Student: The target is the CobQ/CobB/MinD/ParA nucleotide binding domain-containing protein from Pyrobaculum.

Target sequence: MKICITSGSKGGTGKTTFAEILAYVWKALGAPVALTKPFAKSVNNGMSVIDFPAFTLNDKRHLEALLRCNALVYVVDEDYQTLAAVELIHTLARKEVLGVVVNKIVRRPSKEFVKLYSKLGEVYIVRFDEEMAVHRAVGIPPYKIRSMATIDMAKAAVEIFREAGNIKTQKANGACAASCCHSAVKKSCY

Starting minibinder sequence: MSRKAERARELLEAFRAMFPDATNEEILEIFADPAIIREAVKILERHPDDPDARRVGREWRGR

Backbone model:
């Protein structure tokens, strides 16, 4: 199952930071997860979290790779250029959206941006924290940085894990195997 | 297990993996949702192998 992290053509929203936290959290929850870039050799087992760079629609290779994703997570900020970029991808890709991570929130999220992004999917707010920015700038893995942003991203990662499980269950609806259960004592049904 | 109880368990697992030095009190303080905290407290009270978790669970239950 390919879960693709994107912000369309707008960079600098924190996609890579969120992708790293997502993969770390999902591994901690027992999921077989690979964190990769586009065009990496595919993993035939488990989940792939694919961290997309910013790309424009005339980049046919990245667009085609995005169209092969099973579901998307948008990582965005409160910037109208970011909104326009993600809306364009959303219209063209027509993929299931597991969440919209609205990053770098200083105080309270804008009601207007929450309304606009909620049209694309479930919104998760991530607070800005200078501790995240400073330590990421020197290459510290984000899941080791004790910050408000880390906490908010981890909470979002847990919710998105459940949403990814729901899509997998829906895909198996007509042939739900007896070995694939949702009880707390069962093995992961990826 | 209820949906909130499953979420509380998942959050406890995630934060322990990310912050192995954090105390049980520090982890509970990170949670913002009172309903999730109540479920996390129940999990800590019943921890099979960690007496400190059981102590913290009992202390926080009275809050």
């Amino acid at each position: 199952m390919k879960i693709c992290i994107t912000s369309g053509s707008k960079g600098g929203t924190g996609k890579t930071t969120f992708a790293e936290i997502l993969a770390y959290v999902w591994k901690a929850l027992g999921a077989p997860v690979a964190l990769t870039k586009p065009f990496a050799k595919s993993v035939n087992n488990g989940m792939s979290v694919i961290d997309f760079p910013a790309f424009t629609l005339n980049d046919k290779r990245h667009l085609e790779a995005l169209l092969r994703c099973n579901a998307l997570v948008y990582v965005v900020d409160e910037d109208y250029q970011t909104l326009a970029a993600v809306e364009l991808i959303h219209t063209l890709a027509r993929k299931e959206v597991l969440g919209v991570v609205v990053n770098k929130i200083v105080r309270r999220p804008s009601k207007e941006f929450v309304k606009l992004y909620s049209k694309l999917g479930e919104v998760y707010i991530v607070r800005f924290d200078e501790e995240m920015a400073v330590h990421r700038a020197v290459g510290i893995p984000p899941y080791k940085i004790r910050s408000m942003a880390t906490i908010d991203m981890a909470k979002a990662a847990v919710e998105i894990f459940r949403e990814a499980g729901n899509i997998k269950t829906q895909k198996a609806n007509g042939a739900c195997a007896a070995s694939c259960c949702h009880s707390a004592v069962k093995k992961s049904c990826y | 297990m209820s949906r909130k109880a499953e979420r509380a368990r998942e959050l406890l697992e995630a934060f322990r993996a990310m912050f192995p030095d954090a105390t049980n009190e520090e982890i509970l303080e990170i949670f913002a949702d009172p309903a999730i905290i109540r479920e996390a407290v129940k999990i800590l009270e019943r921890h099979p192998d960690d007496p400190d978790a059981r102590r913290v669970g009992r202390e926080w239950r009275g809050r």

All structures and changes in binding here are computed predictions, with no measurement to confirm them.

What does the binder mutation Arg9Met do?

Tutor: Arg9, in the binder's first helix, makes no consistent contact with the target. The mutation is computed to be unfavorable, so the starting sequence remains the working design. The mutant has no reliably predicted bound position, and contacts do not explain the loss.

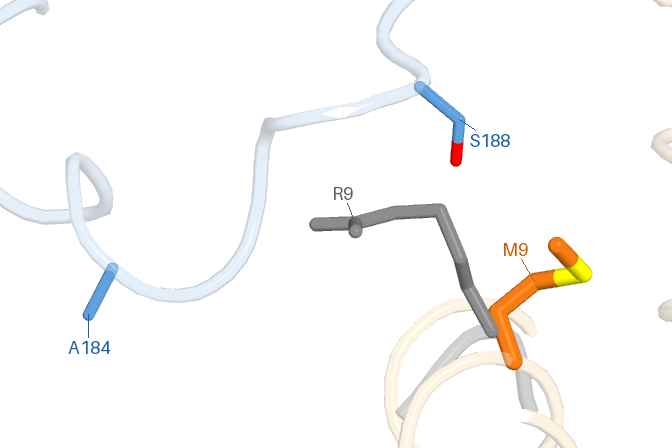
Arg9Met near target Ala184 and Ser188, with the old side chain in gray, the new one in orange and target residues in blue. Only one of the repeated predictions is pictured each time, with dashes for its possible hydrogen bonds; a bond that most other predictions lack is treated as absent in the text.

Student: What about Ala32Glu?

Tutor: Ala32 sits in a binder loop and only grazes target Lys155. Glutamate here is computed to be strongly favorable, and this mutant becomes the working design. Glu32 lightly touches target Arg127 and Lys155, while binder Phe15 gains packing against Lys155. A negative charge probably suits these positive neighbors, though such light contacts leave the size of the gain partly unexplained.

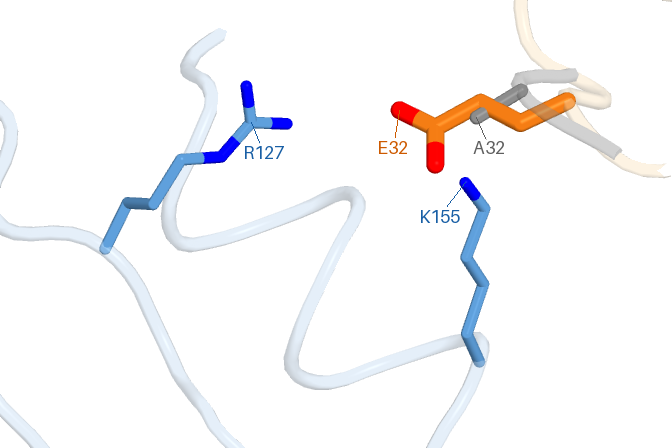
Ala32Glu shown with target Arg127 and Lys155.

Student: How does Phe15Asp fare on that background?

Tutor: Phe15, in the first helix, rests against target Ala154 and Lys155. The change is computed to be strongly unfavorable, so Phe15 stays. No dependable complex is predicted. Aspartate likely leaves a gap where the ring was and puts a charge where it is costly to shed water.

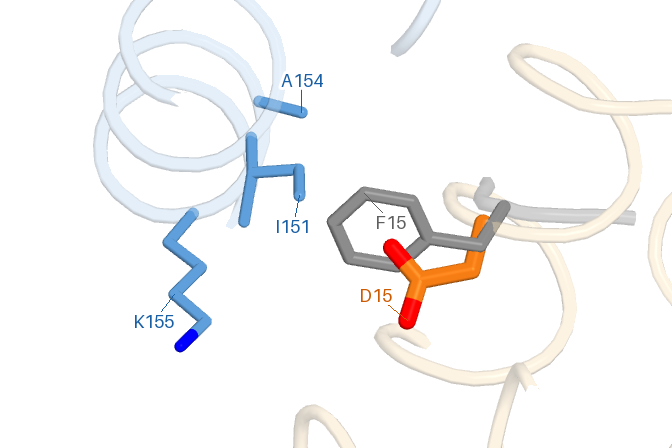
Phe15Asp beside target Ile151, Ala154 and Lys155.

Student: And Phe15Gln?

Tutor: This replaces the same ring lying on target Ala154 and Lys155. It too is computed to be strongly unfavorable and is dropped, with no trustworthy model of the bound state. Glutamine is neutral, so charge alone cannot account for both results. Together they suggest that this spot needs a large nonpolar side chain.

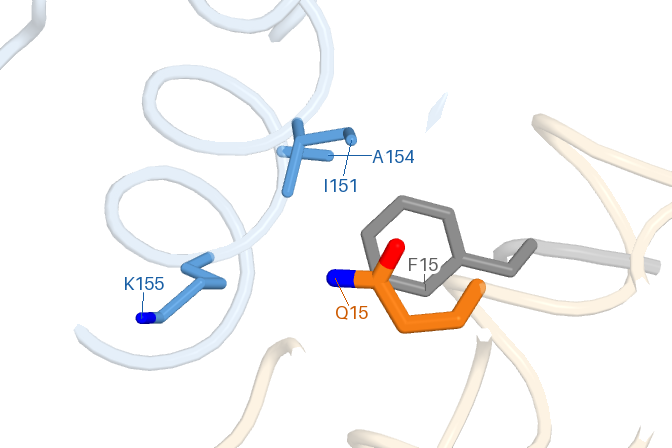
Phe15Gln beside target Ile151, Ala154 and Lys155.

Student: What happens with Arg9Leu?

Tutor: Binder Arg9 still has no regular partner on the target. Leucine is computed to be strongly unfavorable, and the working design keeps arginine. The mutant cannot be placed with confidence, so contacts again offer no explanation. Since methionine and leucine are both nonpolar, the binder may need charge or polarity here.

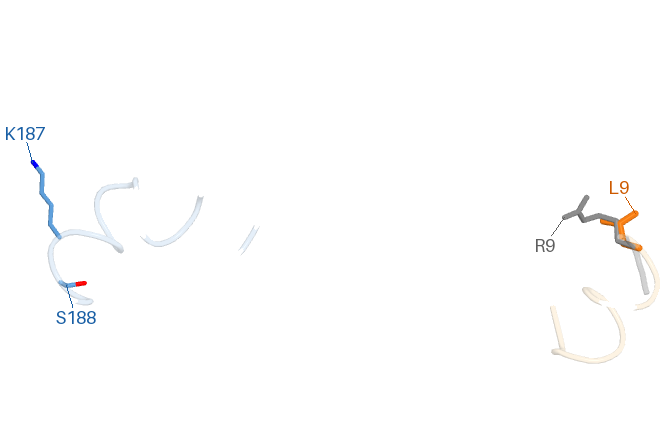
Arg9Leu with target Lys187 and Ser188.

Student: How about Ala17Leu?

Tutor: Ala17, in the first helix, makes a backbone hydrogen bond with target Tyr24. The mutation is computed to be strongly unfavorable and is not kept. There is no reliable bound model to inspect. Leucine has the same backbone groups as alanine, but its bulk may prevent the helix from coming close enough to use them.

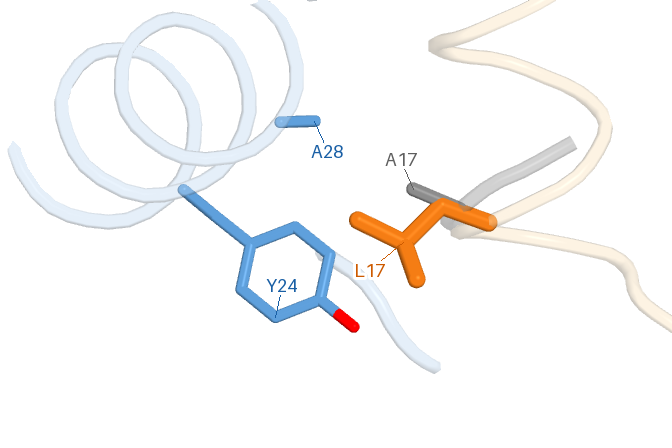
Ala17Leu near target Tyr24 and Ala28.

Student: What does Arg7Tyr do?

Tutor: Arg7, in the first helix, lies against target Glu159 and forms a salt bridge with it, but also sits near the positive target Arg162. Tyrosine is computed to be favorable and joins Glu32 in the working design. Tyr7 packs against target Val158, Glu159 and Arg162. Broader packing and relief from charge repulsion probably outweigh the lost salt bridge.

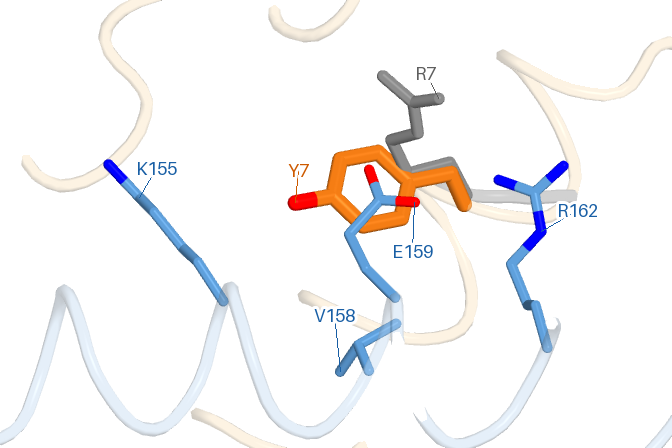
Arg7Tyr with target Lys155, Val158, Glu159 and Arg162.

Student: What is the prediction for Glu13Ile?

Tutor: Glu13, also in the first helix, leans on target Leu29. This mutation is computed to be favorable, so it is carried forward. Ile13 contacts both Ala28 and Leu29 of the target. Those side chains are nonpolar and offer nothing to a carboxylate, so isoleucine is plausibly the better match.

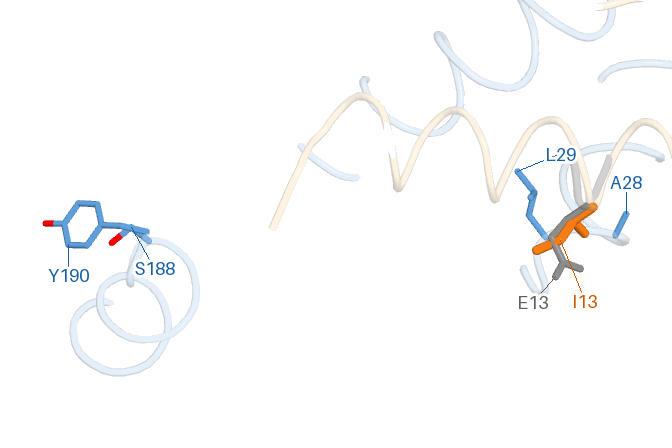
Glu13Ile with target Ala28, Leu29, Ser188 and Tyr190.

Student: And Glu6Arg?

Tutor: Glu6, in the first helix, just brushes target Arg162. Reversing its charge is computed to be about neutral, and Glu6 stays. Arg6 puts a positive charge near Arg162, which might be expected to repel it. Perhaps these flexible side chains have enough room and water around them for that to matter little.

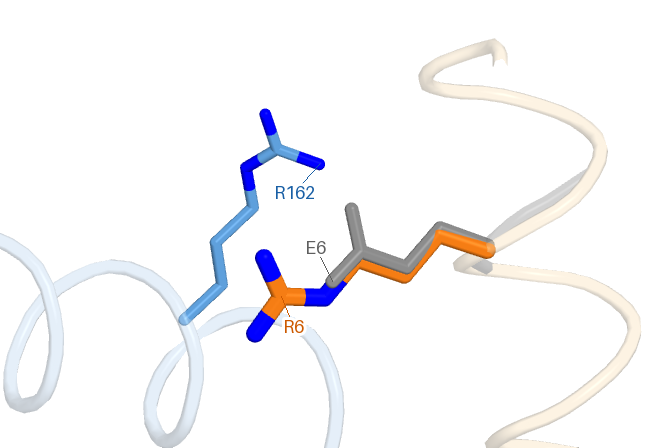
Glu6Arg near target Arg162, with the old binder overlaid on the new pose.

Student: What comes of Ile30Met?

Tutor: Ile30, in the binder's second helix, packs against target Ile151. Methionine is computed to be favorable and enters the working design. Met30 keeps that packing and adds a backbone hydrogen bond with target Lys155. Elsewhere, binder Phe15 shifts from target Lys155 to Ile151 and Ala154, binder Phe19 reaches target Lys144, and binder Glu32 loses a salt bridge it had by now made with Lys155. The longer, unbranched side chain may let the surfaces settle together better.

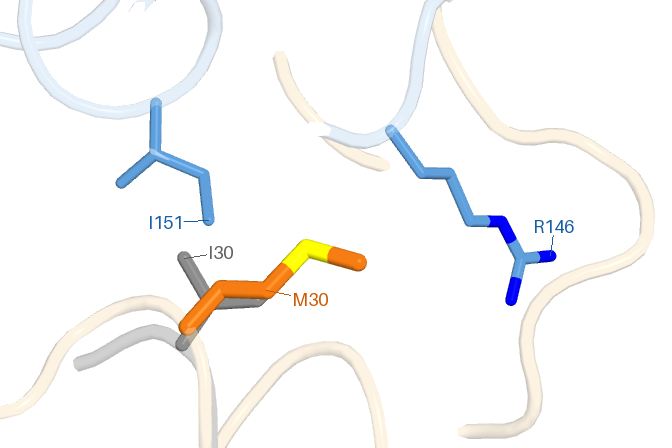
Ile30Met beside target Arg146 and Ile151.

Student: How does Phe31Tyr compare?

Tutor: Phe31, in the second helix, has a backbone hydrogen bond with target Lys155. The added hydroxyl is computed to make little difference, so Phe31 remains. Tyr31 keeps the bond, which may be why. Binder Ile13 gains contact with target Ala28, and binder Phe19 trades target Lys144 for Thr150. Meanwhile binder Phe15 loses target Ala154, and binder Glu32 comes near the similarly charged target Asp152.

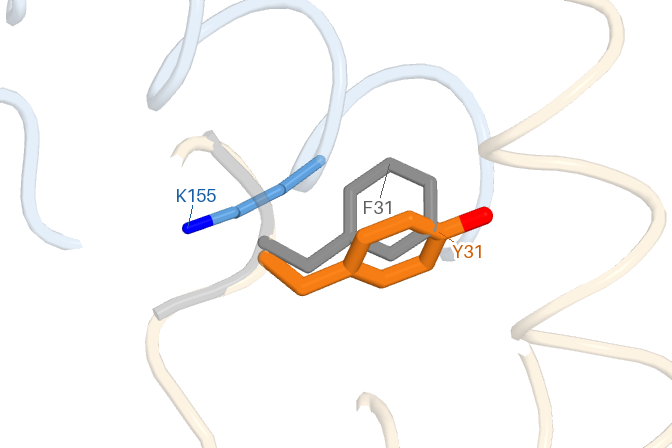
Phe31Tyr with target Lys155.

Student: What about Glu10Ala?

Tutor: Glu10, in the first helix, rests on target Leu29 and Val158. Shortening it is computed to be roughly neutral, leaving the working design as it is. Ala10 touches the same residues, suggesting that the part nearest the backbone supplies the useful packing. Binder Ile13 picks up target Ala28, binder Phe15 moves from target Ala154 to Lys155, and binder Phe19 loses target Lys144.

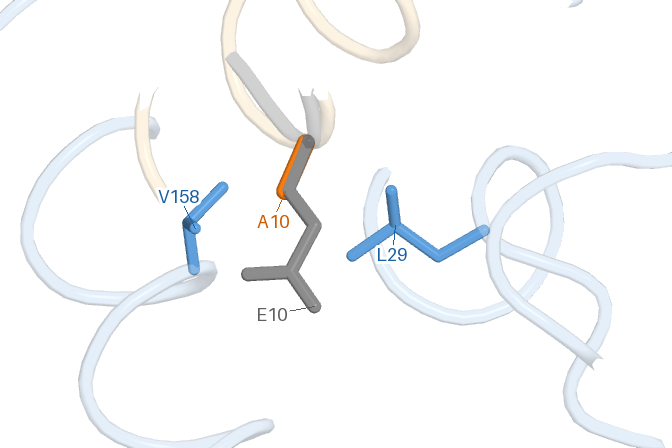
Glu10Ala near target Leu29 and Val158, with the old binder overlaid on the new pose.

Student: And Ala14His?

Tutor: Ala14, in the first helix, sits against target Val25. Histidine is computed to be strongly unfavorable, so alanine is retained. The prediction gives no convincing bound arrangement. Most likely a methyl group fits this close approach, whereas a bulky, polar ring pushes the helices apart.

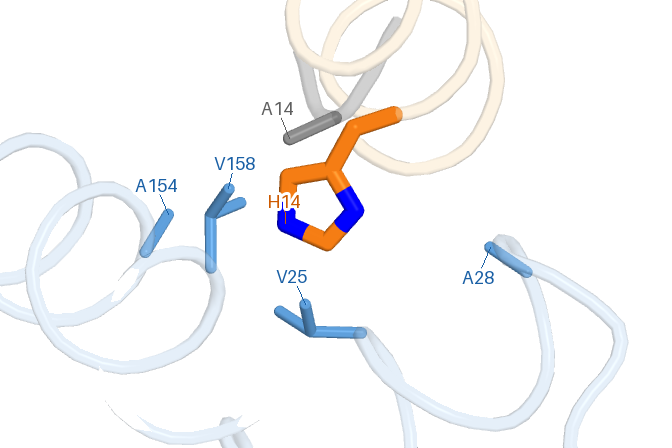
Ala14His among target Val25, Ala28, Ala154 and Val158.

Student: What does Phe31Ile do?

Tutor: Binder Phe31 again starts with its backbone hydrogen bond to target Lys155. The swap is computed to be essentially neutral and is not adopted. Ile31 preserves the bond, while binder Ile13, Phe15 and Phe19 gain contacts with target Ala28, Lys155 and Thr150, respectively. Phenylalanine, tyrosine and isoleucine fare alike, probably because the contact runs through the backbone.

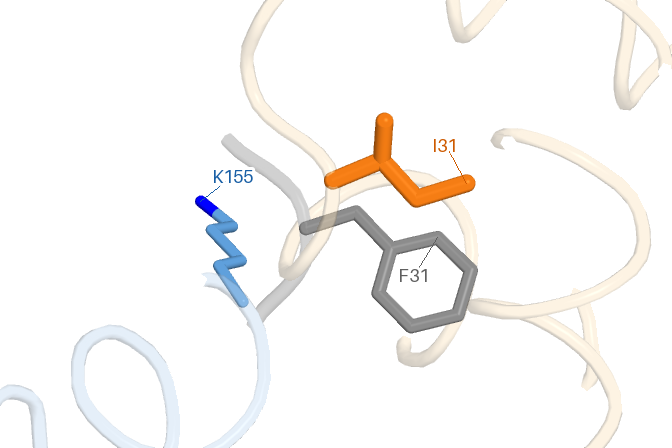
Phe31Ile with target Lys155.

Student: How does Met30Val fare?

Tutor: Binder Met30 lies against target Ile151 and has a backbone hydrogen bond with target Lys155. Valine is computed to be unfavorable, so methionine stays. Val30 keeps both contacts, but binder Phe31 loses its own bond to Lys155 and binder Phe19 loses target Lys144. Binder Ile13 and Phe15 gain packing on target Ala28 and Lys155, respectively. Valine and isoleucine both branch next to the backbone and both trail methionine, so reach and flexibility may be what counts.

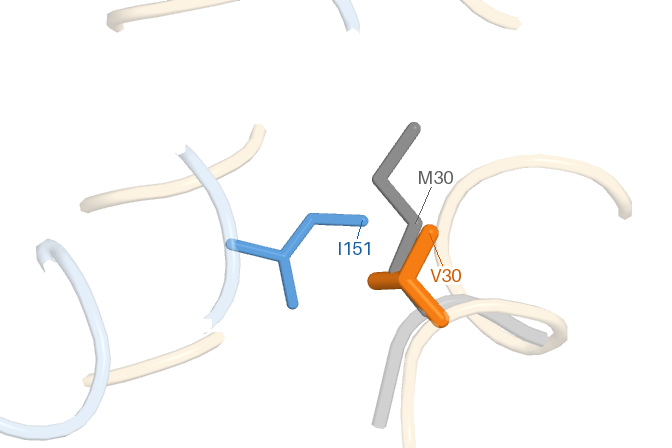
Met30Val near target Ile151, with the old binder overlaid on the new pose.

Student: Which design is best overall?

Tutor: It is the one carrying Arg7Tyr + Glu13Ile + Ile30Met + Ala32Glu. Against the start, this combination is computed to be strongly favorable, and its interface is predicted with confidence.

Final sequence: MSRKAEYARELLIAFRAMFPDATNEEILEMFEDPAIIREAVKILERHPDDPDARRVGREWRGR

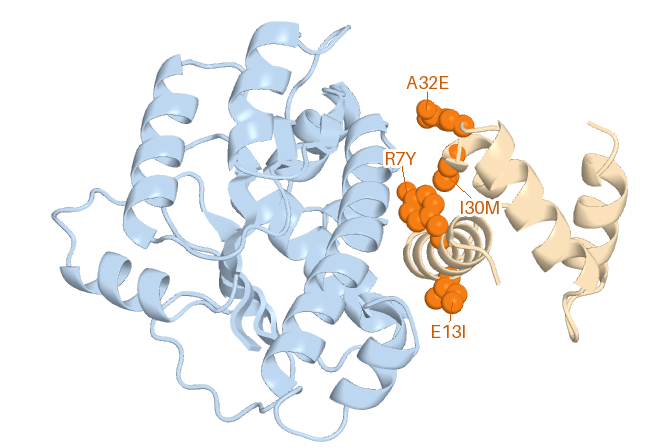
The whole final complex, with the target in pale blue, the binder in pale orange and side chains that differ from the start as orange spheres.

Student: What does this target want from a binder?

Tutor: The predictions favor a largely nonpolar face on the first helix: Phe15 against target Ile151 and Ala154, Tyr7 against target Val158 and Glu159, and Ile13 against target Leu29. Binder positions 14 and 17 appear to need small side chains next to target Val25 and Tyr24. Binder Leu11, Met18 and Phe19 also pack against the target, and binder Glu26 pairs with target Arg146, though no mutant tests them.

Farther along the binder, the predictions prefer a long, flexible methionine at position 30 against target Ile151, and a negative charge at 32, which forms a salt bridge with target Arg127 in the final model. Positions 30 and 31 make backbone hydrogen bonds with target Lys155, and positions 6, 10 and 31 tolerate the replacements tried.

For predicted binding, avoid polar replacements for binder Phe15, bulk at 14 or 17, shorter branched side chains at 30, and nonpolar replacements for Arg9, even though it has no steady partner on the target.